Biochemist: An aspartate on a helix stands out in this site, with a glutamate nearby. The target is a SnoaL-like domain-containing protein from Thermoleophilia, possibly just one domain of it, and the binder is a nanobody, numbered sequentially along its chain.

Target: MDALVDGHYRAEESGDLEAIVDGFTADAQHDVVGRPGDALHGGDQIAGFYRALFEEMRIDRFEPVRRWYGDDHVVDESILHATANGHPFGLEGRGRPVRSRFLHIFDFTDGLISRESAWIDLAAIQQQLSD

Starting nanobody: QVQLQESGGGLVQAGGSLRLSCAASGRTSSIRIMGWFRQAPGKEREFVAAIFWSLDITNYADSVKGRFTISRDNAKNTVYLQMNSLKPEDTAVYYCAARARSYGGGLYQYWGQGTQVTVSS

In silico complex, binder last:
């Protein structure tokens, strides 16, 4: 479980869409809590989400905080460090660094991620970009 | 368009070691993941190990972690499974599998014929 979570974060940090999608099952779900719309399904939708995300921000690092393990899932607490290059959440990024506490739940099937759920401290990001 | 051929199965005593090979042919440049599954009689096929090209990682089922090692030789288009400290419960048909595209398909698109591994006590 750790190897796949850590590899997924490295792929996000490098902006490598194919590497990101490789970690998921073909019918995987991707759900960012607080983002408008339903959870994403499958590699095409997941790739589209990350492509749009990388137009707005560069993911610099997920700083580890704590990790909890179940039989078929991981709960990962981390701190996102990102660079706001575009207009994330409708706010002018101007290349500014942002930090946000992040909680992920990863579900696993057959050695792949079958669901990724994420809770982001959106208020913190909005405050950092409002100044 | 990818063919997989397993080899290296056989009979081995408990505590022994065995090395499986999976040679890939055809459109091998499209491969993203290769891995091993196994199926014991009367049981469902289960994941054993996988090696990821772009993620540059290996992943293992908990039941084999620390005993089995997956590796690759890109020059030979071959993936290996080194199985150490074998137990009778490792007895199964071992299948090589490959995933060529990350989306738009099933989990693994290509499968080998399988190779029997039997671990005697």
């Amino acid at each position: 479980m750790d190897a796949l979570v850590d590899g997924h974060y490295r792929a996000e940090e490098s902006g490598d869409l194919e590497a990101i999608v490789d970690g998921f099952t073909a019918d995987a779900q991707h759900d960012v809590v607080g983002r408008p719309g339903d959870a994403l399904h499958g590699g095409d939708q997941i790739a589209g989400f990350y492509r749009a995300l990388f137009e707005e921000m560069r993911i610099d690092r997920f700083e580890p905080v704590r990790r909890w393990y179940g039989d078929d899932h991981v709960v990962d607490e981390s701190i996102l460090h990102a660079t706001a290059n575009g207009h994330p959440f409708g706010l002018e990024g101007r290349g500014r660094p942002v930090r946000s506490r992040f909680l992920h739940i990863f579900d696993f099937t057959d050695g792949l991620i079958s669901r990724e759920s994420a809770w982001i401290d959106l208020a913190a990001i909005q405050q950092q970009l409002s100044d | 368009q990818v063919q997989l051929q397993e080899s290296g199965g056989g009979l081995v005593q408990a505590g022994g070691s065995l090395r499986l090979s999976c040679a890939a042919s055809g459109r091998t440049s499209s491969i993203r993941i290769m891995g091993w599954f196994r199926q014991a009689p009367g049981k469902e096929r289960e994941f054993v190990a996988a090696i990821f090209w772009s993620l540059d990682i290996t992943n293992y089922a908990d039941s084999v972690k620390g005993r089995f090692t997956i590796s690759r030789d890109n020059a030979k288009n071959t993936v290996y499974l080194q199985m150490n400290s074998l137990k009778p419960e490792d007895t199964a048909v071992y299948y090589c599998a490959a995933r060529a595209r990350s989306y738009g398909g099933g989990l693994y698109q290509y499968w080998g014929q399988g190779t029997q591994v039997t671990v005697s006590s």

How does the nanobody meet that aspartate?

Structural biologist: The structures and every effect on binding are computed predictions, not measurements. The aspartate is target D22, which pairs with binder R32 and hydrogen-bonds to binder S54 and S102. CDR2 lies along the target's helices, while CDR3 and framework residues F37 and F47 reach the loop around target D110.

Biochemist: Each mutant is compared with its parent, the best design so far. What does I57->V in CDR2 do?

Structural biologist: Predicted binding is essentially unchanged, so the parent stays. Isoleucine rests against target L4, while valine, a carbon shorter, meets neighboring A3. One small nonpolar contact seems to replace another.

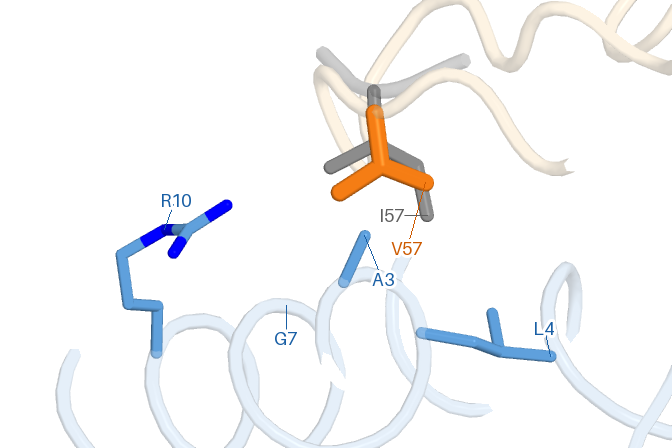
I57->V near target A3, L4, G7 and R10, with the old side chain gray, the new one orange and target residues blue. These views use one predicted model apiece and draw its polar contacts as dashes; the text follows the consensus of the predictions, so the two can differ.

Biochemist: And F52->Y, also in CDR2?

Structural biologist: It is predicted to strengthen binding and becomes the parent. Phenylalanine contacts target L4 and L112. Tyrosine keeps L4, gives up L112 and hydrogen-bonds to the backbone of target G111. Binder N59 shifts from G111 to L4, and binder Y108 gains a bond to the target D110 backbone. The added hydroxyl plausibly suits a spot where a nonpolar patch borders exposed backbone.

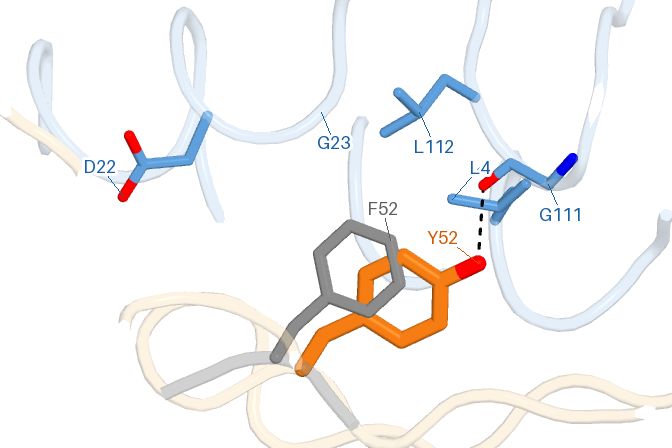
F52->Y with target L4, D22, G23, G111 and L112.

Biochemist: What about L55->F in the same loop?

Structural biologist: This mutant scores far below the parent and is dropped. Leucine sits against target G7 and A19, small helical residues that allow a close approach. With phenylalanine there is no reliably predicted complex, perhaps because the rigid ring cannot fit there.

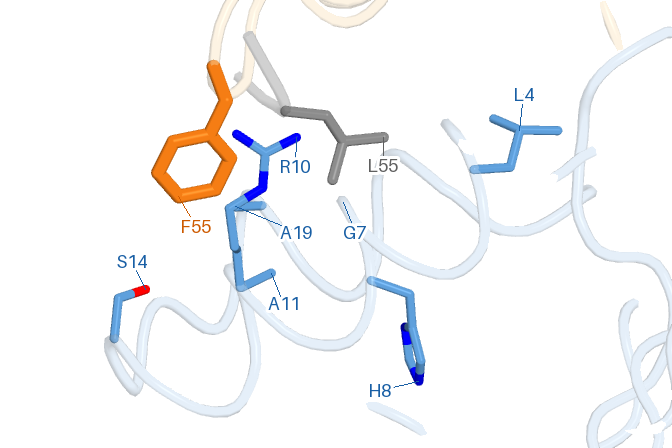
L55->F among target L4, G7, H8, R10, A11 and A19.

Biochemist: How does T58->A + R99->L fare, spanning CDR2 and CDR3?

Structural biologist: Predicted binding is sharply reduced, and neither is kept. In the parent, T58 only grazes target A3, while R99 hydrogen-bonds to the target F24 backbone. The mutant's placement is uncertain. Losing that bond is a reasonable suspect, but this pair cannot separate the substitutions.

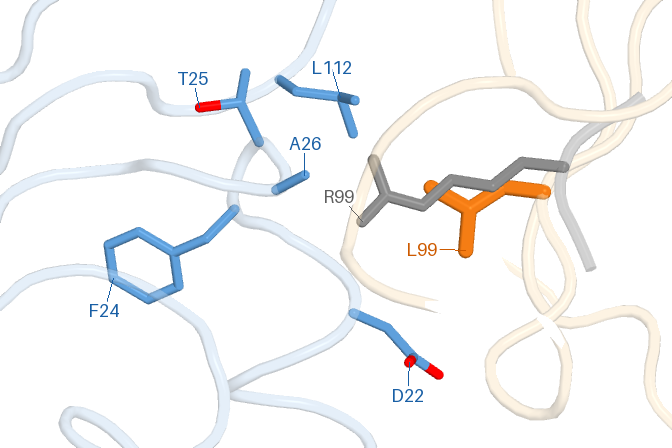
R99->L with target D22, F24, T25, A26 and L112.

Biochemist: What happens with R32->W in CDR1?

Structural biologist: It is expected to be a much weaker binder, so the parent stands. Arginine forms salt bridges with target E18 and D22, whereas tryptophan leaves no convincing docked arrangement. A broad, largely nonpolar ring may sit poorly against these carboxylates.

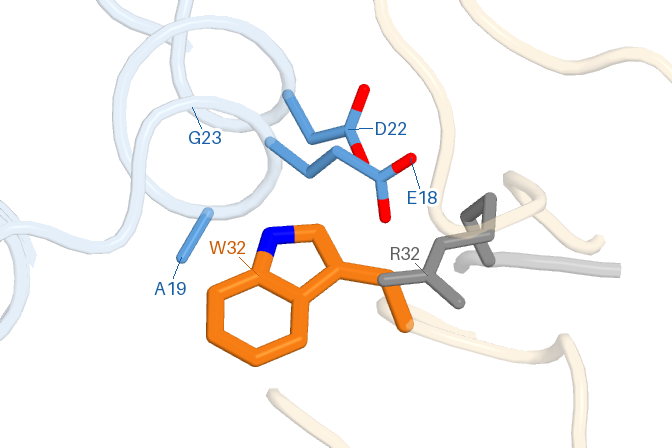
R32->W beside target E18, A19, D22 and G23.

Biochemist: And Y108->W in CDR3?

Structural biologist: That is predicted to weaken binding and is set aside. Both residues hydrogen-bond to the target D110 backbone, but only tyrosine also leans on target L112. The lost nonpolar contact may explain the difference.

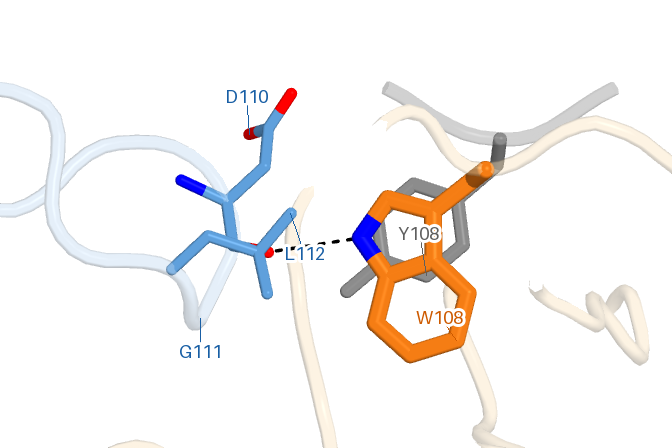
Y108->W with target D110, G111 and L112.

Biochemist: What does I57->V do now that the parent carries Y52?

Structural biologist: This time predicted binding is improved, and valine is carried forward. Here isoleucine touches target A3 and L4, and valine keeps only A3. Meanwhile binder N59 gains a hydrogen bond to the target M1 backbone, and binder Y108 settles against target D110. The shorter side chain may let its neighbors adjust, so a substitution's value can depend on its background.

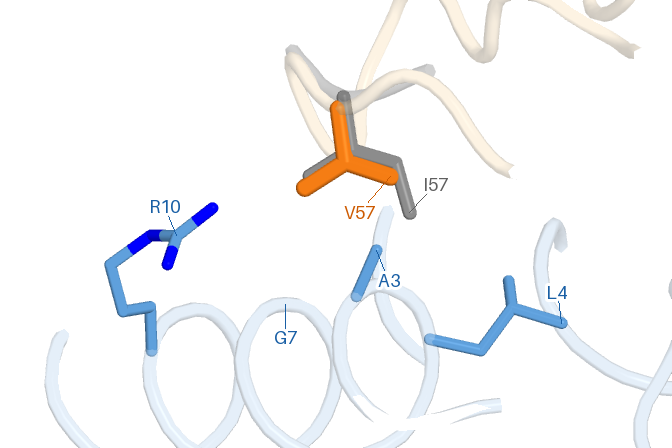
I57->V in the Y52 background, with target A3, L4, G7 and R10.

Biochemist: What about R99->L alone?

Structural biologist: It scores far below the parent and is discarded. Arginine bonds to the target F24 backbone and lies against target L112. Leucine's side chain cannot donate a hydrogen bond, and no dependable complex emerges. This substitution could account for the earlier pair's result without T58->A.

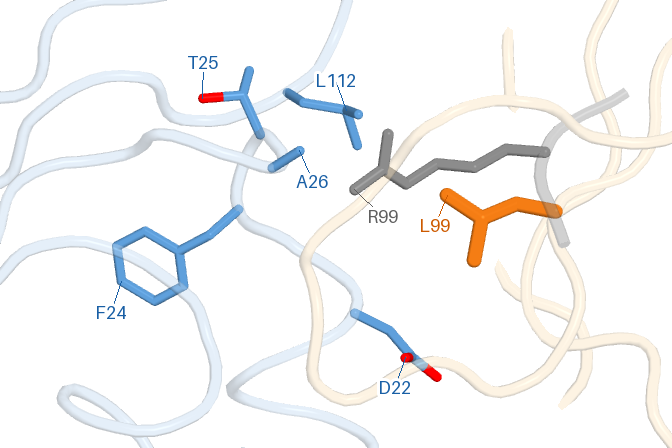
R99->L as a single substitution, near target D22, F24, T25, A26 and L112.

Biochemist: How about S102->P in CDR3?

Structural biologist: The mutant is expected to be a stronger binder and becomes the parent. By now serine only brushes target V21, and proline makes no consistent contact. The gains lie next door: binder R101 meets target E18 and forms a salt bridge with D22, and binder Y103 hydrogen-bonds to D22, although binder R32 loses its bridge to E18. Proline restricts the backbone, so it may hold the loop with its neighbors facing the acids.

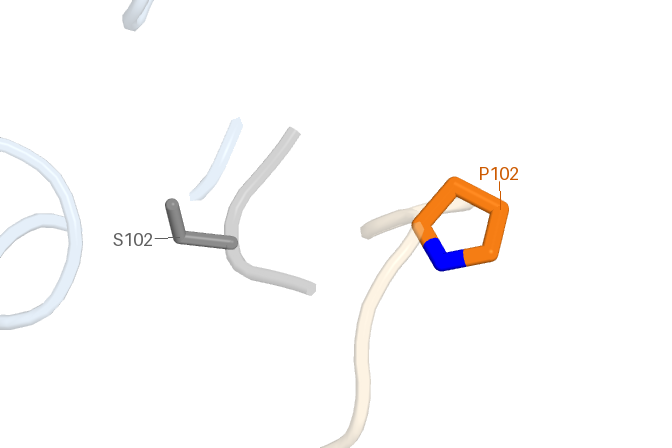
S102->P, with the old binder laid onto the new pose and no target residue close enough to draw.

Biochemist: And R101->N beside it?

Structural biologist: Predicted binding is greatly reduced, so R101 stays. In the parent it forms salt bridges with target E18 and D22. Asparagine is short and neutral, and the mutant cannot be placed with confidence. Reach and positive charge probably both matter.

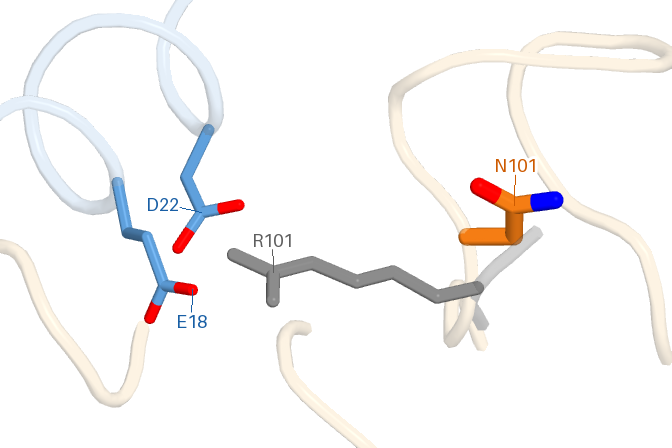
R101->N with target E18 and D22.

Biochemist: What comes of R32->N + L107->Q, in CDR1 and CDR3?

Structural biologist: Together they score above the parent, and both are kept. N32 still touches target D22 but loses the salt bridge, which may be dispensable with R101 serving that acid. Leucine at 107 contacts target T25, T109, D110 and L112. Glutamine retains T25 and L112 and adds hydrogen bonds to the A26 backbone and to D27. An amide seems suited to this polar loop, though neither substitution can take the credit alone.

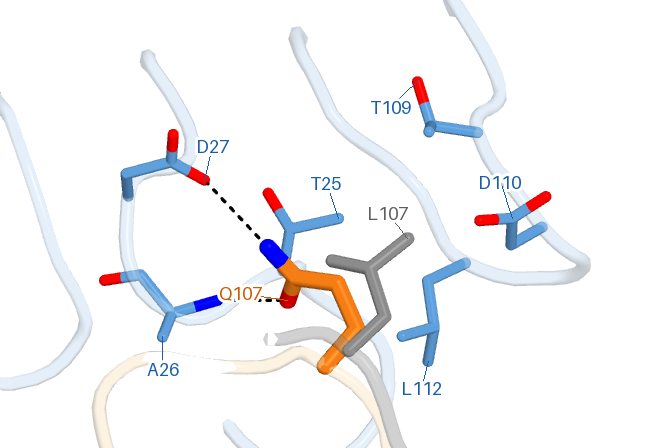
L107->Q with target T25, A26, D27, T109, D110 and L112.

Biochemist: What does R99->Q give?

Structural biologist: It is predicted to weaken binding greatly and is not adopted. Arginine's contacts with the target F24 backbone and L112 give way to an unreliable pose. Glutamine can donate hydrogen bonds but is shorter and uncharged, so polarity alone appears insufficient.

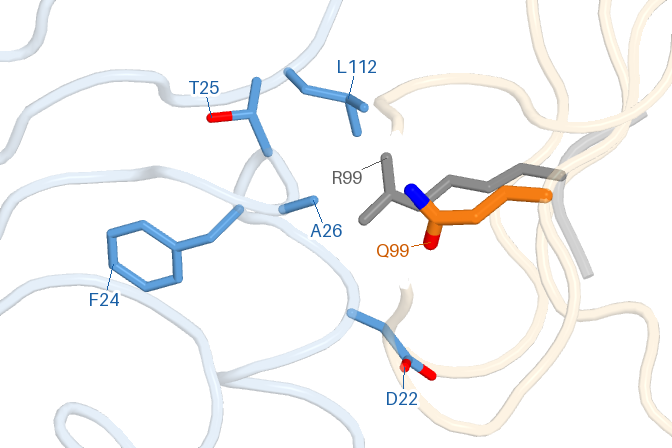
R99->Q near target D22, F24, T25, A26 and L112.

Biochemist: And T58->S in CDR2?

Structural biologist: Predicted binding is about the same, and the parent is retained. Either residue only skims target A3, so threonine's extra methyl seems to matter little.

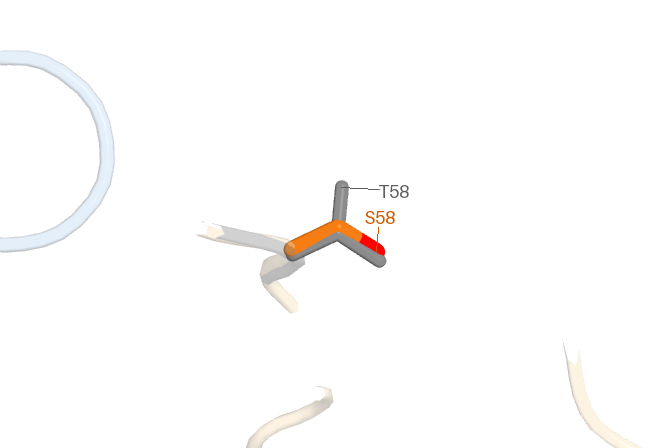
T58->S, with no target residue close enough to draw.

Biochemist: How does R99->H fare?

Structural biologist: It is expected to be a far weaker binder, so arginine remains. Histidine loses target F24 and L112 and only just reaches D22. Binder Y103 also loses its hold on D22, and binder Q107 its bond to the target A26 backbone. This suggests that arginine helps position the rest of CDR3.

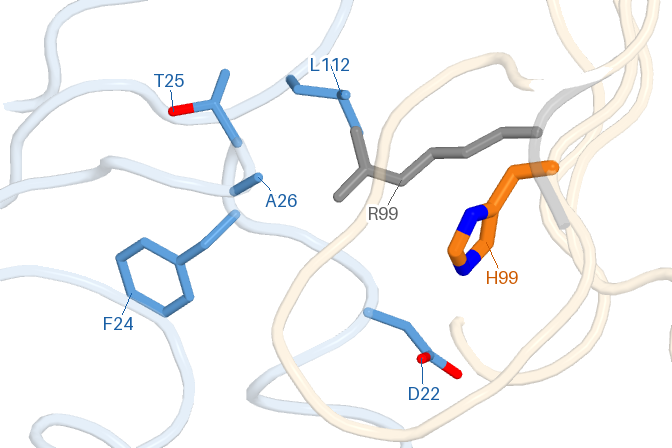
R99->H with target D22, F24, T25, A26 and L112.

Biochemist: What about N32->Q + Y52->N, in CDR1 and CDR2?

Structural biologist: Predicted binding is reduced, and neither is kept. Q32 touches target D22 as N32 does. N52 loses tyrosine's contact with target L4 and its bond to G111, and merely grazes D22 and G23. Binder S54 and L55 gain helix contacts, but binder Q107 loses target L112, and binder Y108 no longer rests against D110. Removing the ring is the likelier cause, though it is not isolated.

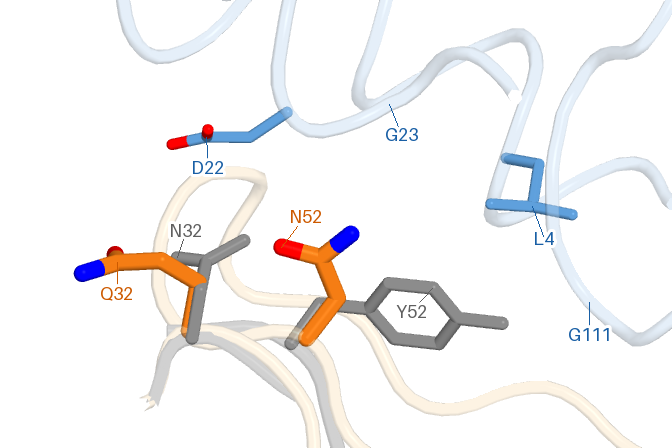
N32->Q + Y52->N with target L4, D22, G23 and G111.

Biochemist: Which design is best overall?

Structural biologist: The one carrying R32->N + F52->Y + I57->V + S102->P + L107->Q. It scores far above the start, with a confidently predicted interface.

Final nanobody: QVQLQESGGGLVQAGGSLRLSCAASGRTSSINIMGWFRQAPGKEREFVAAIYWSLDVTNYADSVKGRFTISRDNAKNTVYLQMNSLKPEDTAVYYCAARARPYGGGQYQYWGQGTQVTVSS

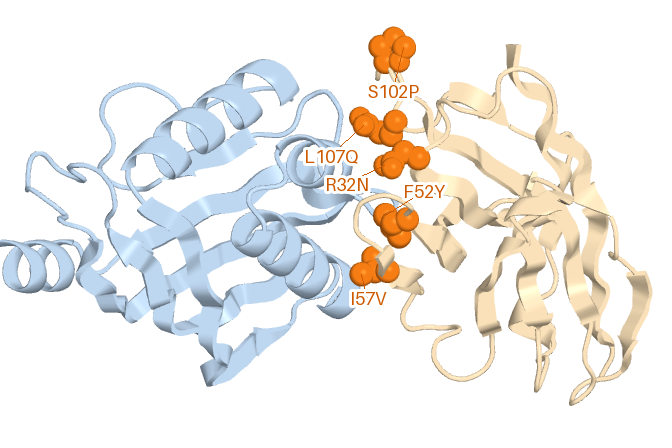
The final complex, with the target pale blue, the binder pale orange and side chains that differ from the start as orange spheres.

Biochemist: So what does this target want from a binder?

Structural biologist: The predictions favor arginine at binder 101 for target E18 and D22, with binder S54 and Y103 also bonding to D22 and proline at 102 apparently shaping the loop. They favor arginine at 99, reaching the target F24 backbone and L112. Tyrosines at 52 and 108 each combine nonpolar contact with a bond to the backbone of the target's D110 and G111 loop, which binder F37 and F47 also touch. Against the helices, leucine suits 55 and, alongside Y52, valine suits 57. Asparagine at 32 and glutamine at 107 are favored as a pair, while 58 accepts threonine or serine.

They argue against bulky rings at 32 and 55, tryptophan at 108, shorter replacements for the arginines at 99 and 101, and probably removal of the ring at 52.